# Tuning a helical minibinder against a bacterial response regulator

The target, a bacterial signal transduction response regulator: MTAKKTTSAKKPGAKRATGEHAKGAGDEPLVLIADDFGDAREMYREYLVFSGFRAAEARDGKEAIERAHELAPSVILMDLAMPSMDGWEATRRLKADARTKKIPVIAITGHALSGDAERARAAGCDGVLSKPCLPERVVEEVRRVLARRRA

The starting binder, 63 residues long: LLERIRRILKLPIRYKERYESQGYEFTEEQAEEFQESFNKLAKLILERDKEEKKKGGKKKKKQ

Here is the predicted structure of the unmutated complex.
Amino acid sequence: MTAKKTTSAKKPGAKRATGEHAKGAGDEPLVLIADDFGDAREMYREYLVFSGFRAAEARDGKEAIERAHELAPSVILMDLAMPSMDGWEATRRLKADARTKKIPVIAITGHALSGDAERARAAGCDGVLSKPCLPERVVEEVRRVLARRRA
Amino acid sequence: LLERIRRILKLPIRYKERYESQGYEFTEEQAEEFQESFNKLAKLILERDKEEKKKGGKKKKKQ
């Protein structure tokens, strides 16, 4: 008689999730909006939410970093012209951290002349928009950036 | 809902005032584009709300 035992190999990743959400609510991409001007954040949020995104907000670069760690957003909109913390510094830190470096960053800059676009891309930004920028163009850029990363 | 719509319609003016106070130029054409965008958004939000209220309000009427 033979007592053949099956191997103990269990599929480690097939564990059942807790499955508590409505599926649709968990699938919409979360956009983190970093801007020190509350009316600008509301402007972007209203358009993004109506367009099928979720939105979270940050009032400065430090809060943007903290919320990116906390929420793991799909995209960050970063106002580089914030007067208190340089959005450049926040972007650099996000791109240096293994947990956040893959999150696309769309820079929004207040300088009309170029130079900032090249610096933003060199810092690792995945998109650049110049102020004043229509919220519709912000939504289009978010979609474009997400399609590139997901596809 | 109406308070949200009122805020939305004022955002272009507030945005313009902020950026001009910082020394940026905000042209009349840009102001018109921003206002048109927000007018359209407000209309779409109101239309969505009307459709939801119609679904809730019309079921009781018969005869």
């Amino acid at each position: 008689m033979t007592a053949k035992k099956t191997t103990s190999a269990k599929k480690p990743g097939a564990k059942r999730a807790t499955g508590e959400h409505a599926k649709g609510a968990g699938d919409e991409p979360l956009v983190l909006i970093a801007d020190d001007f509350g009316d600008a954040r509301e402007m972007y949020r209203e358009y993004l939410v109506f367009s099928g995104f979720r939105a979270a907000e940050a009032r400065d670069g430090k809060e943007a970093i903290e919320r990116a760690h906390e929420l793991a957003p799909s995209v960050i909109l970063m106002d580089l012209a914030m007067p208190s913390m340089d959005g450049w510094e926040a972007t650099r830190r996000l791109k240096a951290d293994a947990r956040t470096k893959k999150i696309p960053v769309i820079a929004i800059t207040g300088h009309a002349l170029s130079g900032d676009a090249e610096r933003a891309r060199a810092a690792g930004c995945d998109g650049v928009l110049s102020k004043p920028c229509l919220p519709e163009r912000v939504v289009e850029e978010v979609r474009r950036v997400l399609a590139r990363r997901r596809a | 809902l109406l308070e949200r719509i009122r805020r939305i319609l004022k955002l272009p003016i507030r945005y313009k005032e902020r950026y001009e106070s910082q020394g940026y130029e905000f042209t009349e054409e840009q102001a018109e584009e921003f206002q048109e965008s927000f007018n359209k958004l407000a209309k779409l939000i109101l239309e969505r709300d009307k459709e939801e209220k119609k679904k809730g309000g019309k079921k009781k009427k018969k005869q």

The site combined an acidic patch (target Asp36, Asp39, Glu42 and Glu46), a hydrophobic helical face (Met43, Tyr47 and Phe50), and a loop from Lys131 to Leu134 leading into Pro135 and Glu136. The binder covered it with two helices and their connecting loop.

All structures and binding outcomes here were computed rather than measured. Each candidate was made from the best design so far, the incumbent, and compared with it. Substitutions were always in the binder.

## 1. R18M

We began in the binder's first helix, where Arg18 formed a salt bridge with target Asp36 and lay against target Phe37. With R18M, predicted binding was essentially unchanged, and the starting design stayed. Methionine gave up the bridge but kept the ring contact, suggesting that the charge mattered little.

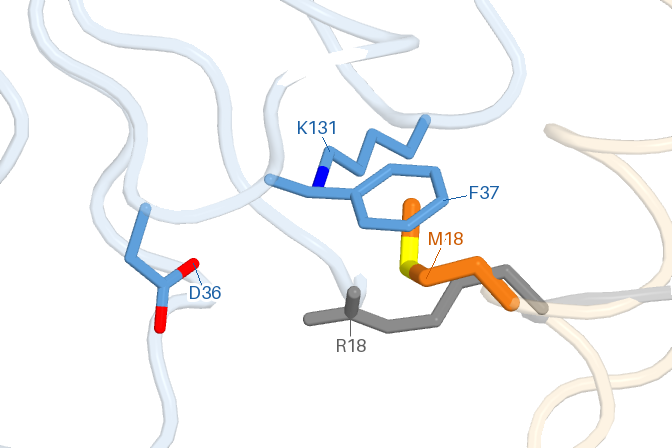
R18M near target Asp36, Phe37 and Lys131, with the old side chain in gray, the new one in orange and target residues in blue. The close-ups each come from a single predicted structure, whose polar contacts are dashed; the text counts only contacts that most of the models share.

## 2. I8V, R18H and S37A

Ile8 rested on target Glu46, Arg18 met Asp36 and Phe37, and binder Ser37 hydrogen-bonded to Glu136 and, through a backbone bond, to Tyr47. Substituting all three left the ranking about level, so none was kept. Val8 still reached Glu46, His18 kept Phe37, and Ala37 kept the backbone bond. The two lost polar links appeared dispensable in this combination.

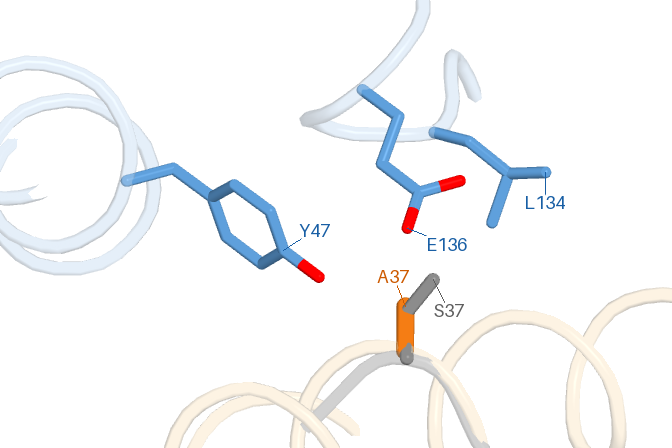
S37A beside target Tyr47, Leu134 and Glu136.

## 3. Y15I, F26G and I45V

Next came three smaller side chains, replacing Tyr15 on target Ala40 and Met43, Phe26 on Pro132, and Ile45 on Phe50. This candidate ranked worse and was dropped. It could not be placed reliably on the target, so its contacts were unknown. Losing hydrophobic surface at three points was a plausible cause.

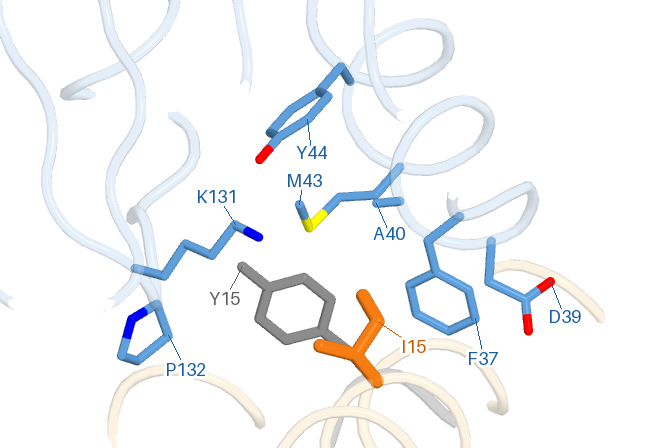
Y15I among target Phe37, Ala40, Met43 and Pro132.

## 4. I8Y, F38V and I45D

Here Ile8 touched target Glu46, Phe38 covered Met43, Tyr47 and Pro135, and Ile45 met Phe50. The substitutions brought a predicted loss and were discarded. All three new residues only grazed the target. Binder Arg48 gained a salt bridge to Glu46, but Arg4 lost its own, and Leu11 and Phe34 lost some packing. The interface had probably loosened, though no single substitution could be blamed.

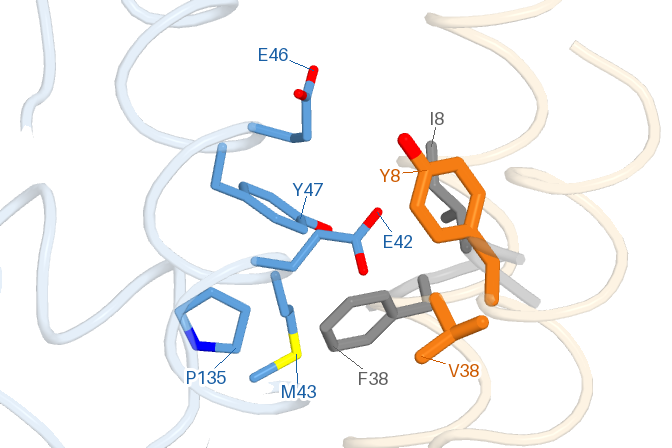
F38V and I8Y with target Glu42, Met43, Glu46, Tyr47 and Pro135.

## 5. E20V, S37A and F38M

Glu20 had no lasting target contact. Binder Ser37 bonded to target Tyr47 and Glu136, and Phe38 lay on Met43, Tyr47 and Pro135. Together, the substitutions were predicted to boost binding, and this candidate became the incumbent.

Val20 also stayed clear of the target. Ala37 kept the backbone bond and now packed against Tyr47 and Pro135. Met38 held Met43 and Tyr47, while binder Phe34 picked up Pro135. Flexible methionine beside a small alanine may have let the helix settle more snugly, but the credit belonged to the set.

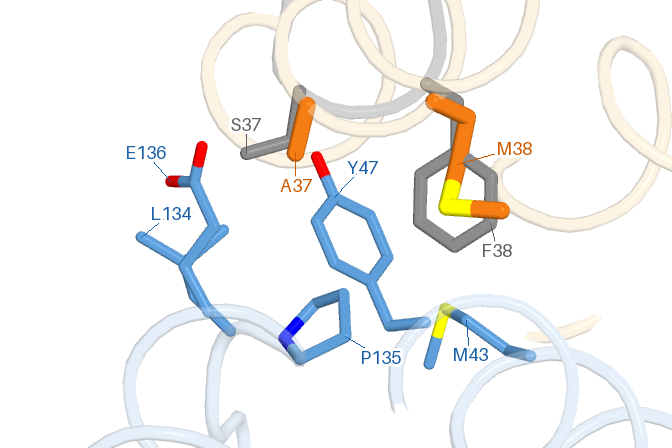
S37A and F38M against target Met43, Tyr47, Pro135 and Glu136.

## 6. I8T, L11V and L44Q

Ile8 contacted target Glu46, Leu11 spanned Asp39, Glu42 and Met43, and Leu44 leaned on Phe50. The predicted effect was strongly negative, and the incumbent stood. Thr8 only brushed Glu42 and Glu46, Val11 no longer reached Glu42, and polar Gln44 sat against Phe50. Shorter or more polar side chains probably covered these surfaces poorly, since even glutamate offers a carbon stem to pack against.

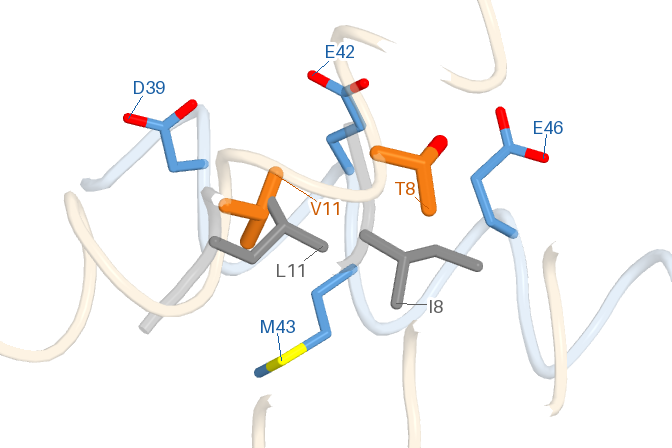
L11V and I8T opposite target Asp39, Glu42, Met43 and Glu46.

## 7. Y15W, F34P and A37W

Tyr15 now touched target Ala40, Met43 and Pro132. Phe34 linked Met43 to the stretch from Pro132 to Pro135, and Ala37 sat against Tyr47 and Pro135. This candidate ranked far worse and was set aside.

Trp15 preserved its partners, but Pro34 kept only Leu134. Trp37 lay on Tyr47 and Phe50 without the backbone bond, and binder Lys40 and Arg48 lost polar links. Helix-disrupting proline and bulky Trp37 were both reasonable suspects.

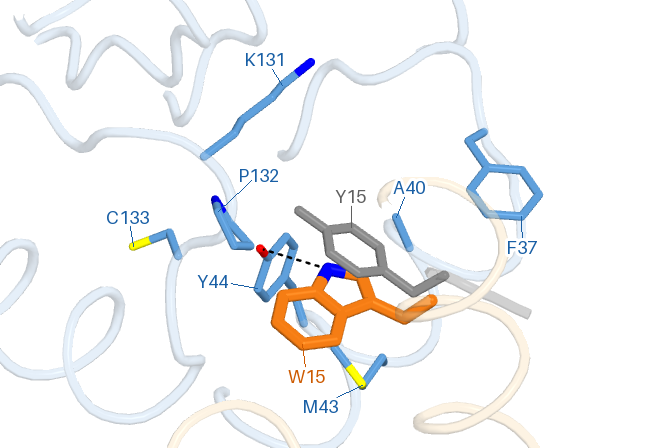
Y15W surrounded by target Ala40, Met43, Pro132 and Cys133.

## 8. R48L

Arg48 packed against target Phe50 and hydrogen-bonded to its backbone. The predicted effect of R48L was neutral, and arginine stayed. Leucine kept the packing without the bond, while binder Tyr15 gained a bond to the backbone of Cys133. Covering the ring may have been enough here.

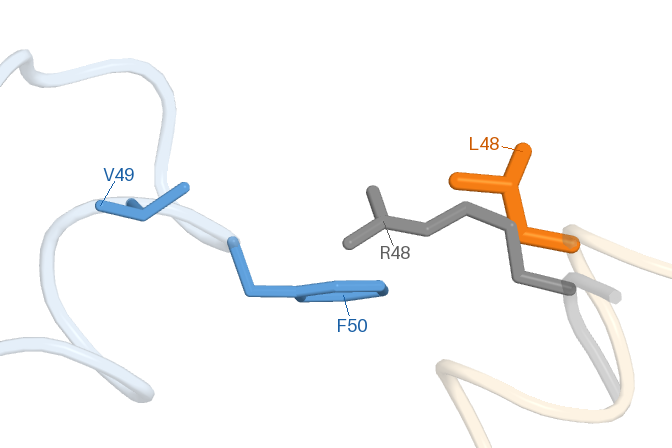
R48L next to target Val49 and Phe50.

## 9. I13E, F26D and E33A

Ile13 had no persistent partner on the target, Phe26 rested on Pro132, and Glu33 touched Leu134. The trio was predicted to diminish binding and was not adopted. Glu13 remained uninvolved and Ala33 still met Leu134, but Asp26 left Pro132, and binder Tyr19 lost its packing on Lys131. That pointed tentatively to position 26.

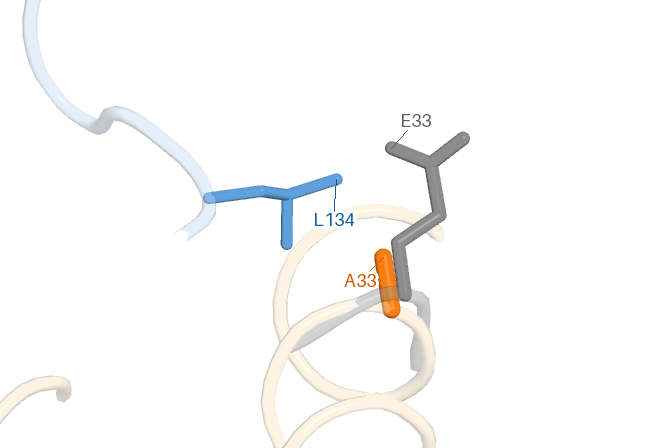
E33A beside target Leu134.

## 10. Q22E, Q30E and I45M

Gln22 made no regular target contact, Gln30 skimmed Pro132, and Ile45 lay on Phe50. The candidate ranked alongside the incumbent, which remained. Each replacement behaved like its predecessor. The periphery apparently tolerated extra negative charge, and methionine seemed an adequate hydrophobic partner for Phe50.

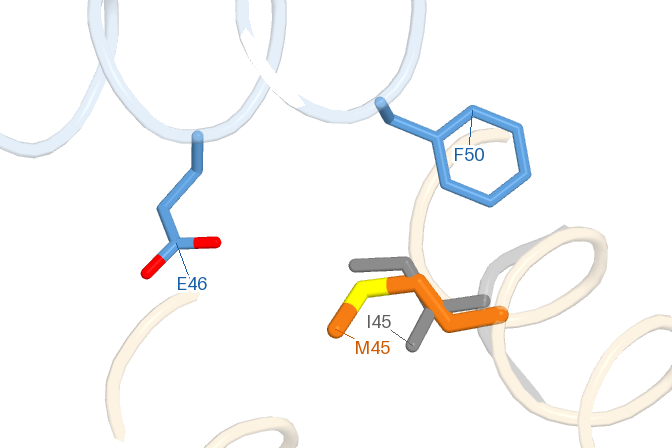
I45M near target Glu46 and Phe50.

## 11. F26D

This candidate carried F26D alone, replacing the ring in the binder's loop that covered target Pro132. The result was a large predicted loss, so Phe26 stayed. Aspartate found no stable partner. Aromatic rings stack well on proline, which a short, charged side chain cannot reproduce. The contacts did not explain why candidate 9, with the same substitution, suffered less.

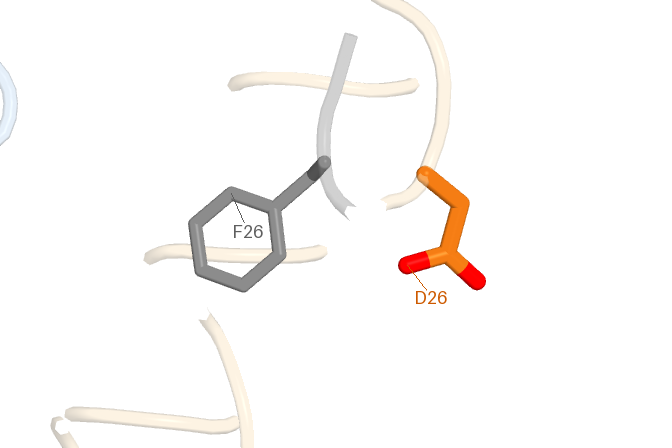
F26D, with the old binder laid onto the new pose and no target residue close enough to be drawn.

## 12. F34I, K40R and I45N

Phe34 covered target Met43 and Pro132 through Pro135, Lys40 formed a salt bridge with Glu136, and Ile45 touched Phe50. The predicted effect was negative, and the candidate was dropped. Arg40 preserved the bridge, but Ile34 missed Cys133 and Pro135, and Asn45 put a polar amide against Phe50. Either of those two might have weakened the hydrophobic fit.

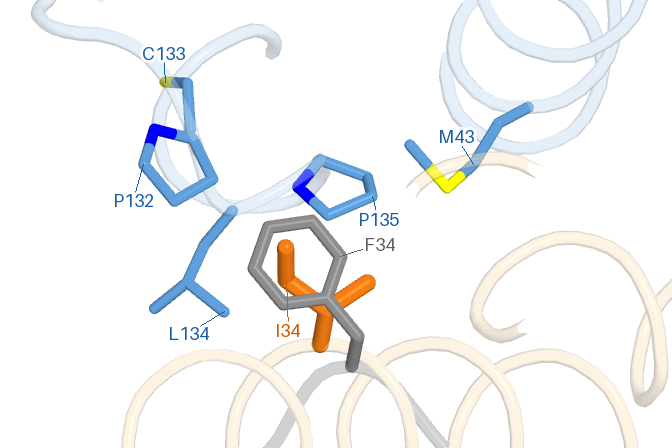
F34I facing target Met43 and Pro132 through Pro135.

## 13. L41R

Leu41, in the second helix, nestled among target Glu46, Tyr47 and Phe50. L41R was predicted to diminish binding sharply and was rejected. Arginine kept both aromatic contacts but lost Glu46, forming no salt bridge despite the opposite charge. Binder Arg48 lost its bond to Phe50, and new bonds from Tyr15 to Cys133 and Tyr24 to His111 did not compensate. Putting a charge into this hydrophobic spot was probably costly.

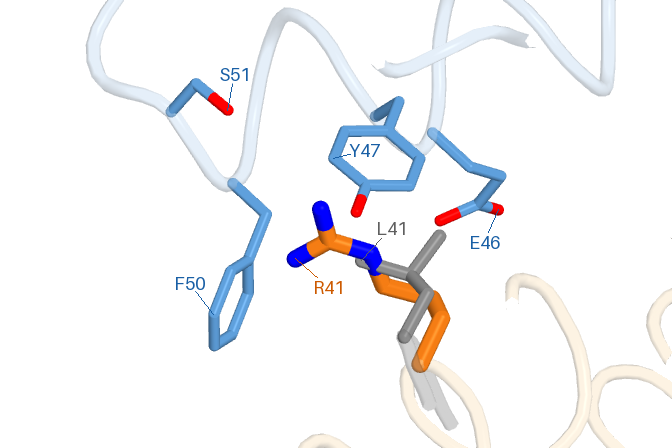
L41R among target Glu46, Tyr47, Phe50 and Ser51.

## 14. R18V

In the incumbent, Arg18's only steady contact was packing on target Phe37. R18V made no appreciable difference to predicted binding and was not retained. Valine reached the same ring, as methionine and histidine had, so modest nonpolar contact seemed sufficient.

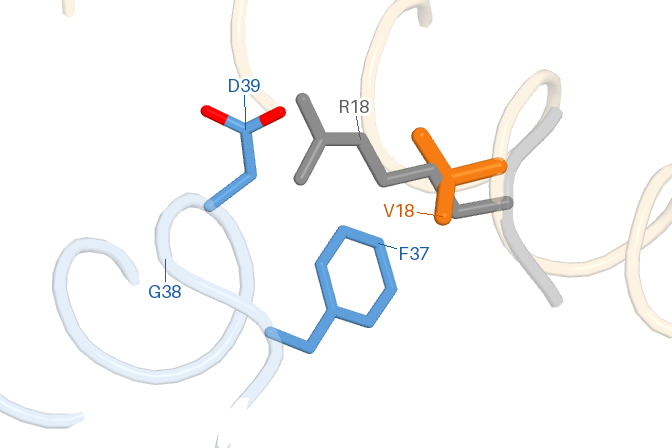
R18V near target Phe37, Gly38 and Asp39.

## 15. Q22F

Gln22, late in the first helix, had no consistent contact with the target. With Q22F the ranking held roughly steady, and glutamine stayed. Phenylalanine found no partner either, so its added hydrophobic surface presumably went unused.

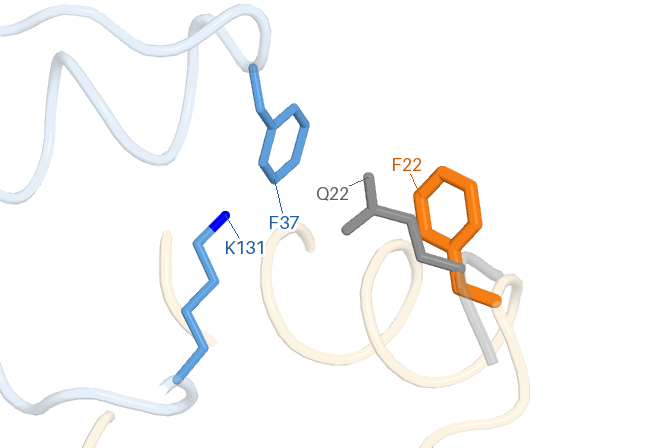
Q22F with target Phe37 and Lys131.

## 16. F34Y

F34Y added a hydroxyl to the ring that lay across target Met43 and Pro132 through Pro135. It ranked worse, leaving Phe34 in place. Tyrosine kept all those contacts and hydrogen-bonded to the backbone of Cys133, but binder Tyr15 lost Pro132. The hydroxyl may have crowded its neighbor, or cost more to strip of water than the bond repaid.

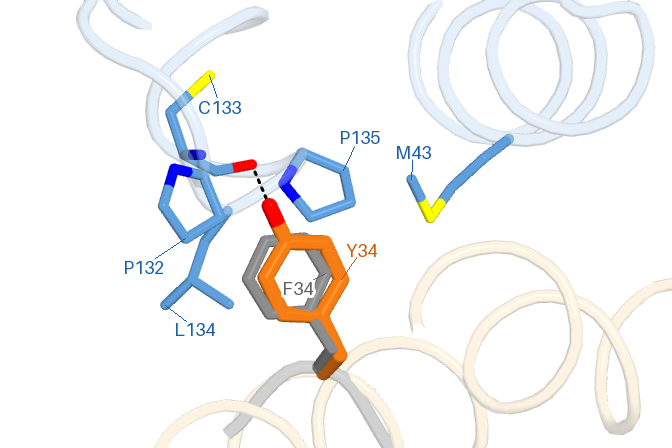
F34Y against target Met43, Pro132, Cys133, Leu134 and Pro135.

## 17. E33Q

Glu33 leaned on target Leu134, and E33Q removed its charge while keeping its shape. This gave a predicted gain and a new incumbent. Gln33 kept the contact, and binder Tyr24 gained a hydrogen bond to His111, although that bond had also appeared in candidate 13. A neutral amide may have better suited a hydrophobic partner on a largely acidic site.

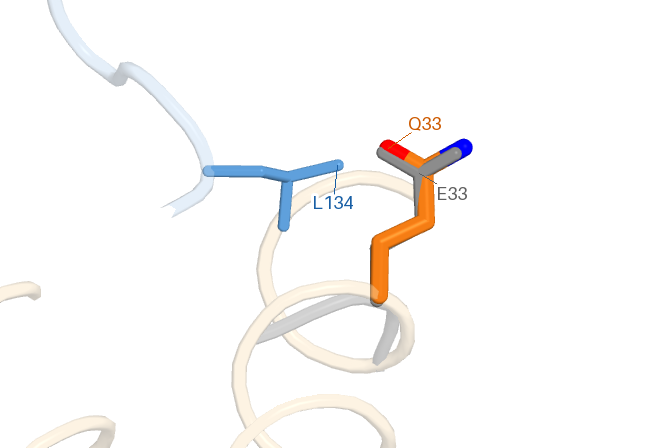
E33Q beside target Leu134, with the old binder laid onto the new pose.

## 18. K40I, I45V and G57R

Lys40 paired with target Glu136, Ile45 met Phe50, and Gly57, in the binder's tail, had no steady contact. The combination was predicted to diminish binding, and the incumbent held. Val45 still touched Phe50, but neither Ile40 nor Arg57 engaged the target. The lost salt bridge was a plausible cause, though the smaller valine could have contributed.

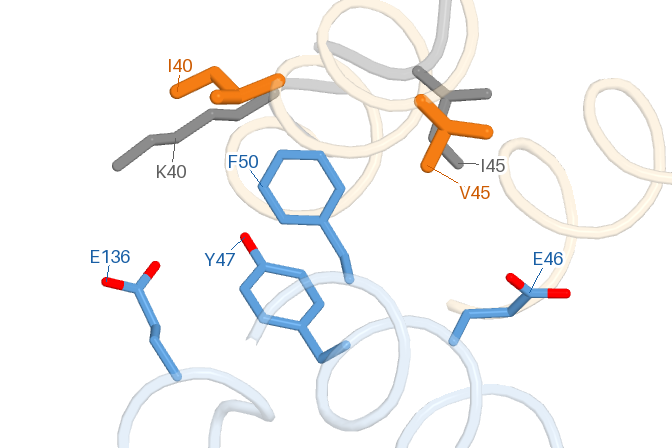
I45V and K40I with target Glu46, Tyr47, Phe50 and Glu136.

## 19. Y19M

Tyr19 packed on target Lys131 and Pro132 and hydrogen-bonded to the backbone of Lys131. Y19M ranked better and became the incumbent. Methionine kept both packing contacts without the bond. Binder Tyr24 gained packing on Lys131 and lost its bond to His111, while Tyr15 lost contact with target Phe37. The slimmer, flexible side chain may have let Tyr24 settle against the target's loop.

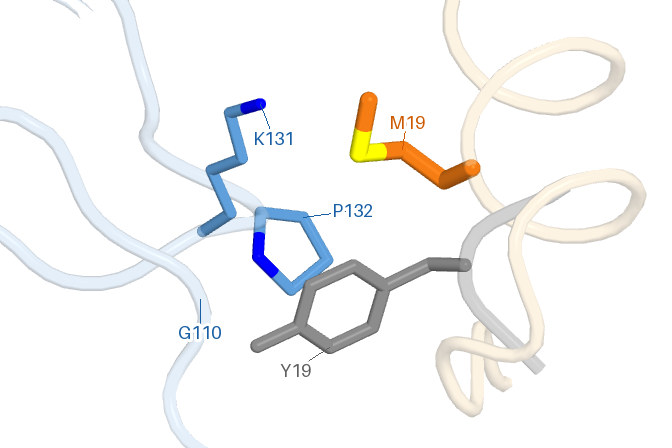
Y19M near target Gly110, Lys131 and Pro132.

## The best design

Candidate 19 was the best overall: LLERIRRILKLPIRYKERMVSQGYEFTEEQAEQFQEAMNKLAKLILERDKEEKKKGGKKKKKQ

It carried Y19M, E20V, E33Q, S37A and F38M, ranked far better than the start, and had a confidently predicted interface.

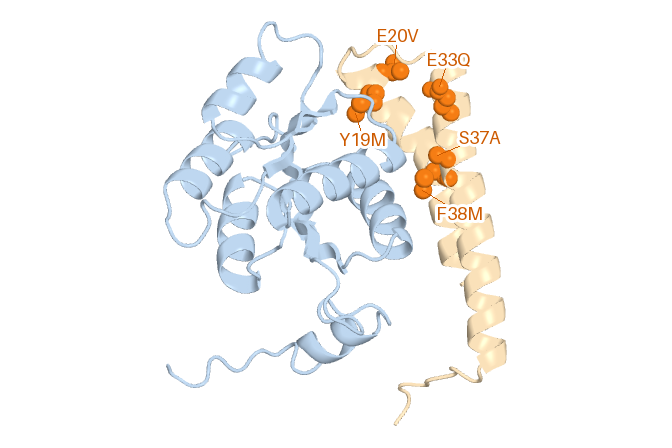
The final complex, with the target in pale blue, the binder in pale orange and side chains that differ from the start as orange spheres.

## What this target wanted

The predictions favored a broad hydrophobic interface. The clearest cases were binder Phe26 on target Pro132, Phe34 across Met43 and Pro132 through Pro135, and Leu41 among Glu46, Tyr47 and Phe50. They preferred methionine to tyrosine at binder position 19, and glutamine to glutamate at 33, although Gln33 showed no steady contact in the final model.

Evidence from combined substitutions was less certain. It favored small Ala37 with flexible Met38 against target Tyr47, an aromatic at 15 over Ala40 and Met43, sizeable aliphatic residues at 8 and 11, and hydrophobic residues at 44 and 45 around Phe50. Binder Arg4 and Arg7 supplied salt bridges to Glu46 and Glu42 but were never varied, while positions 18, 22 and 48 tolerated the replacements tried.

The predictions argued against charge at binder positions 26 and 41, a hydroxyl on the ring at 34, and shrinking several packing residues at once. Above all, they favored a close nonpolar fit, and an extra hydrogen bond did not make up for disturbing it.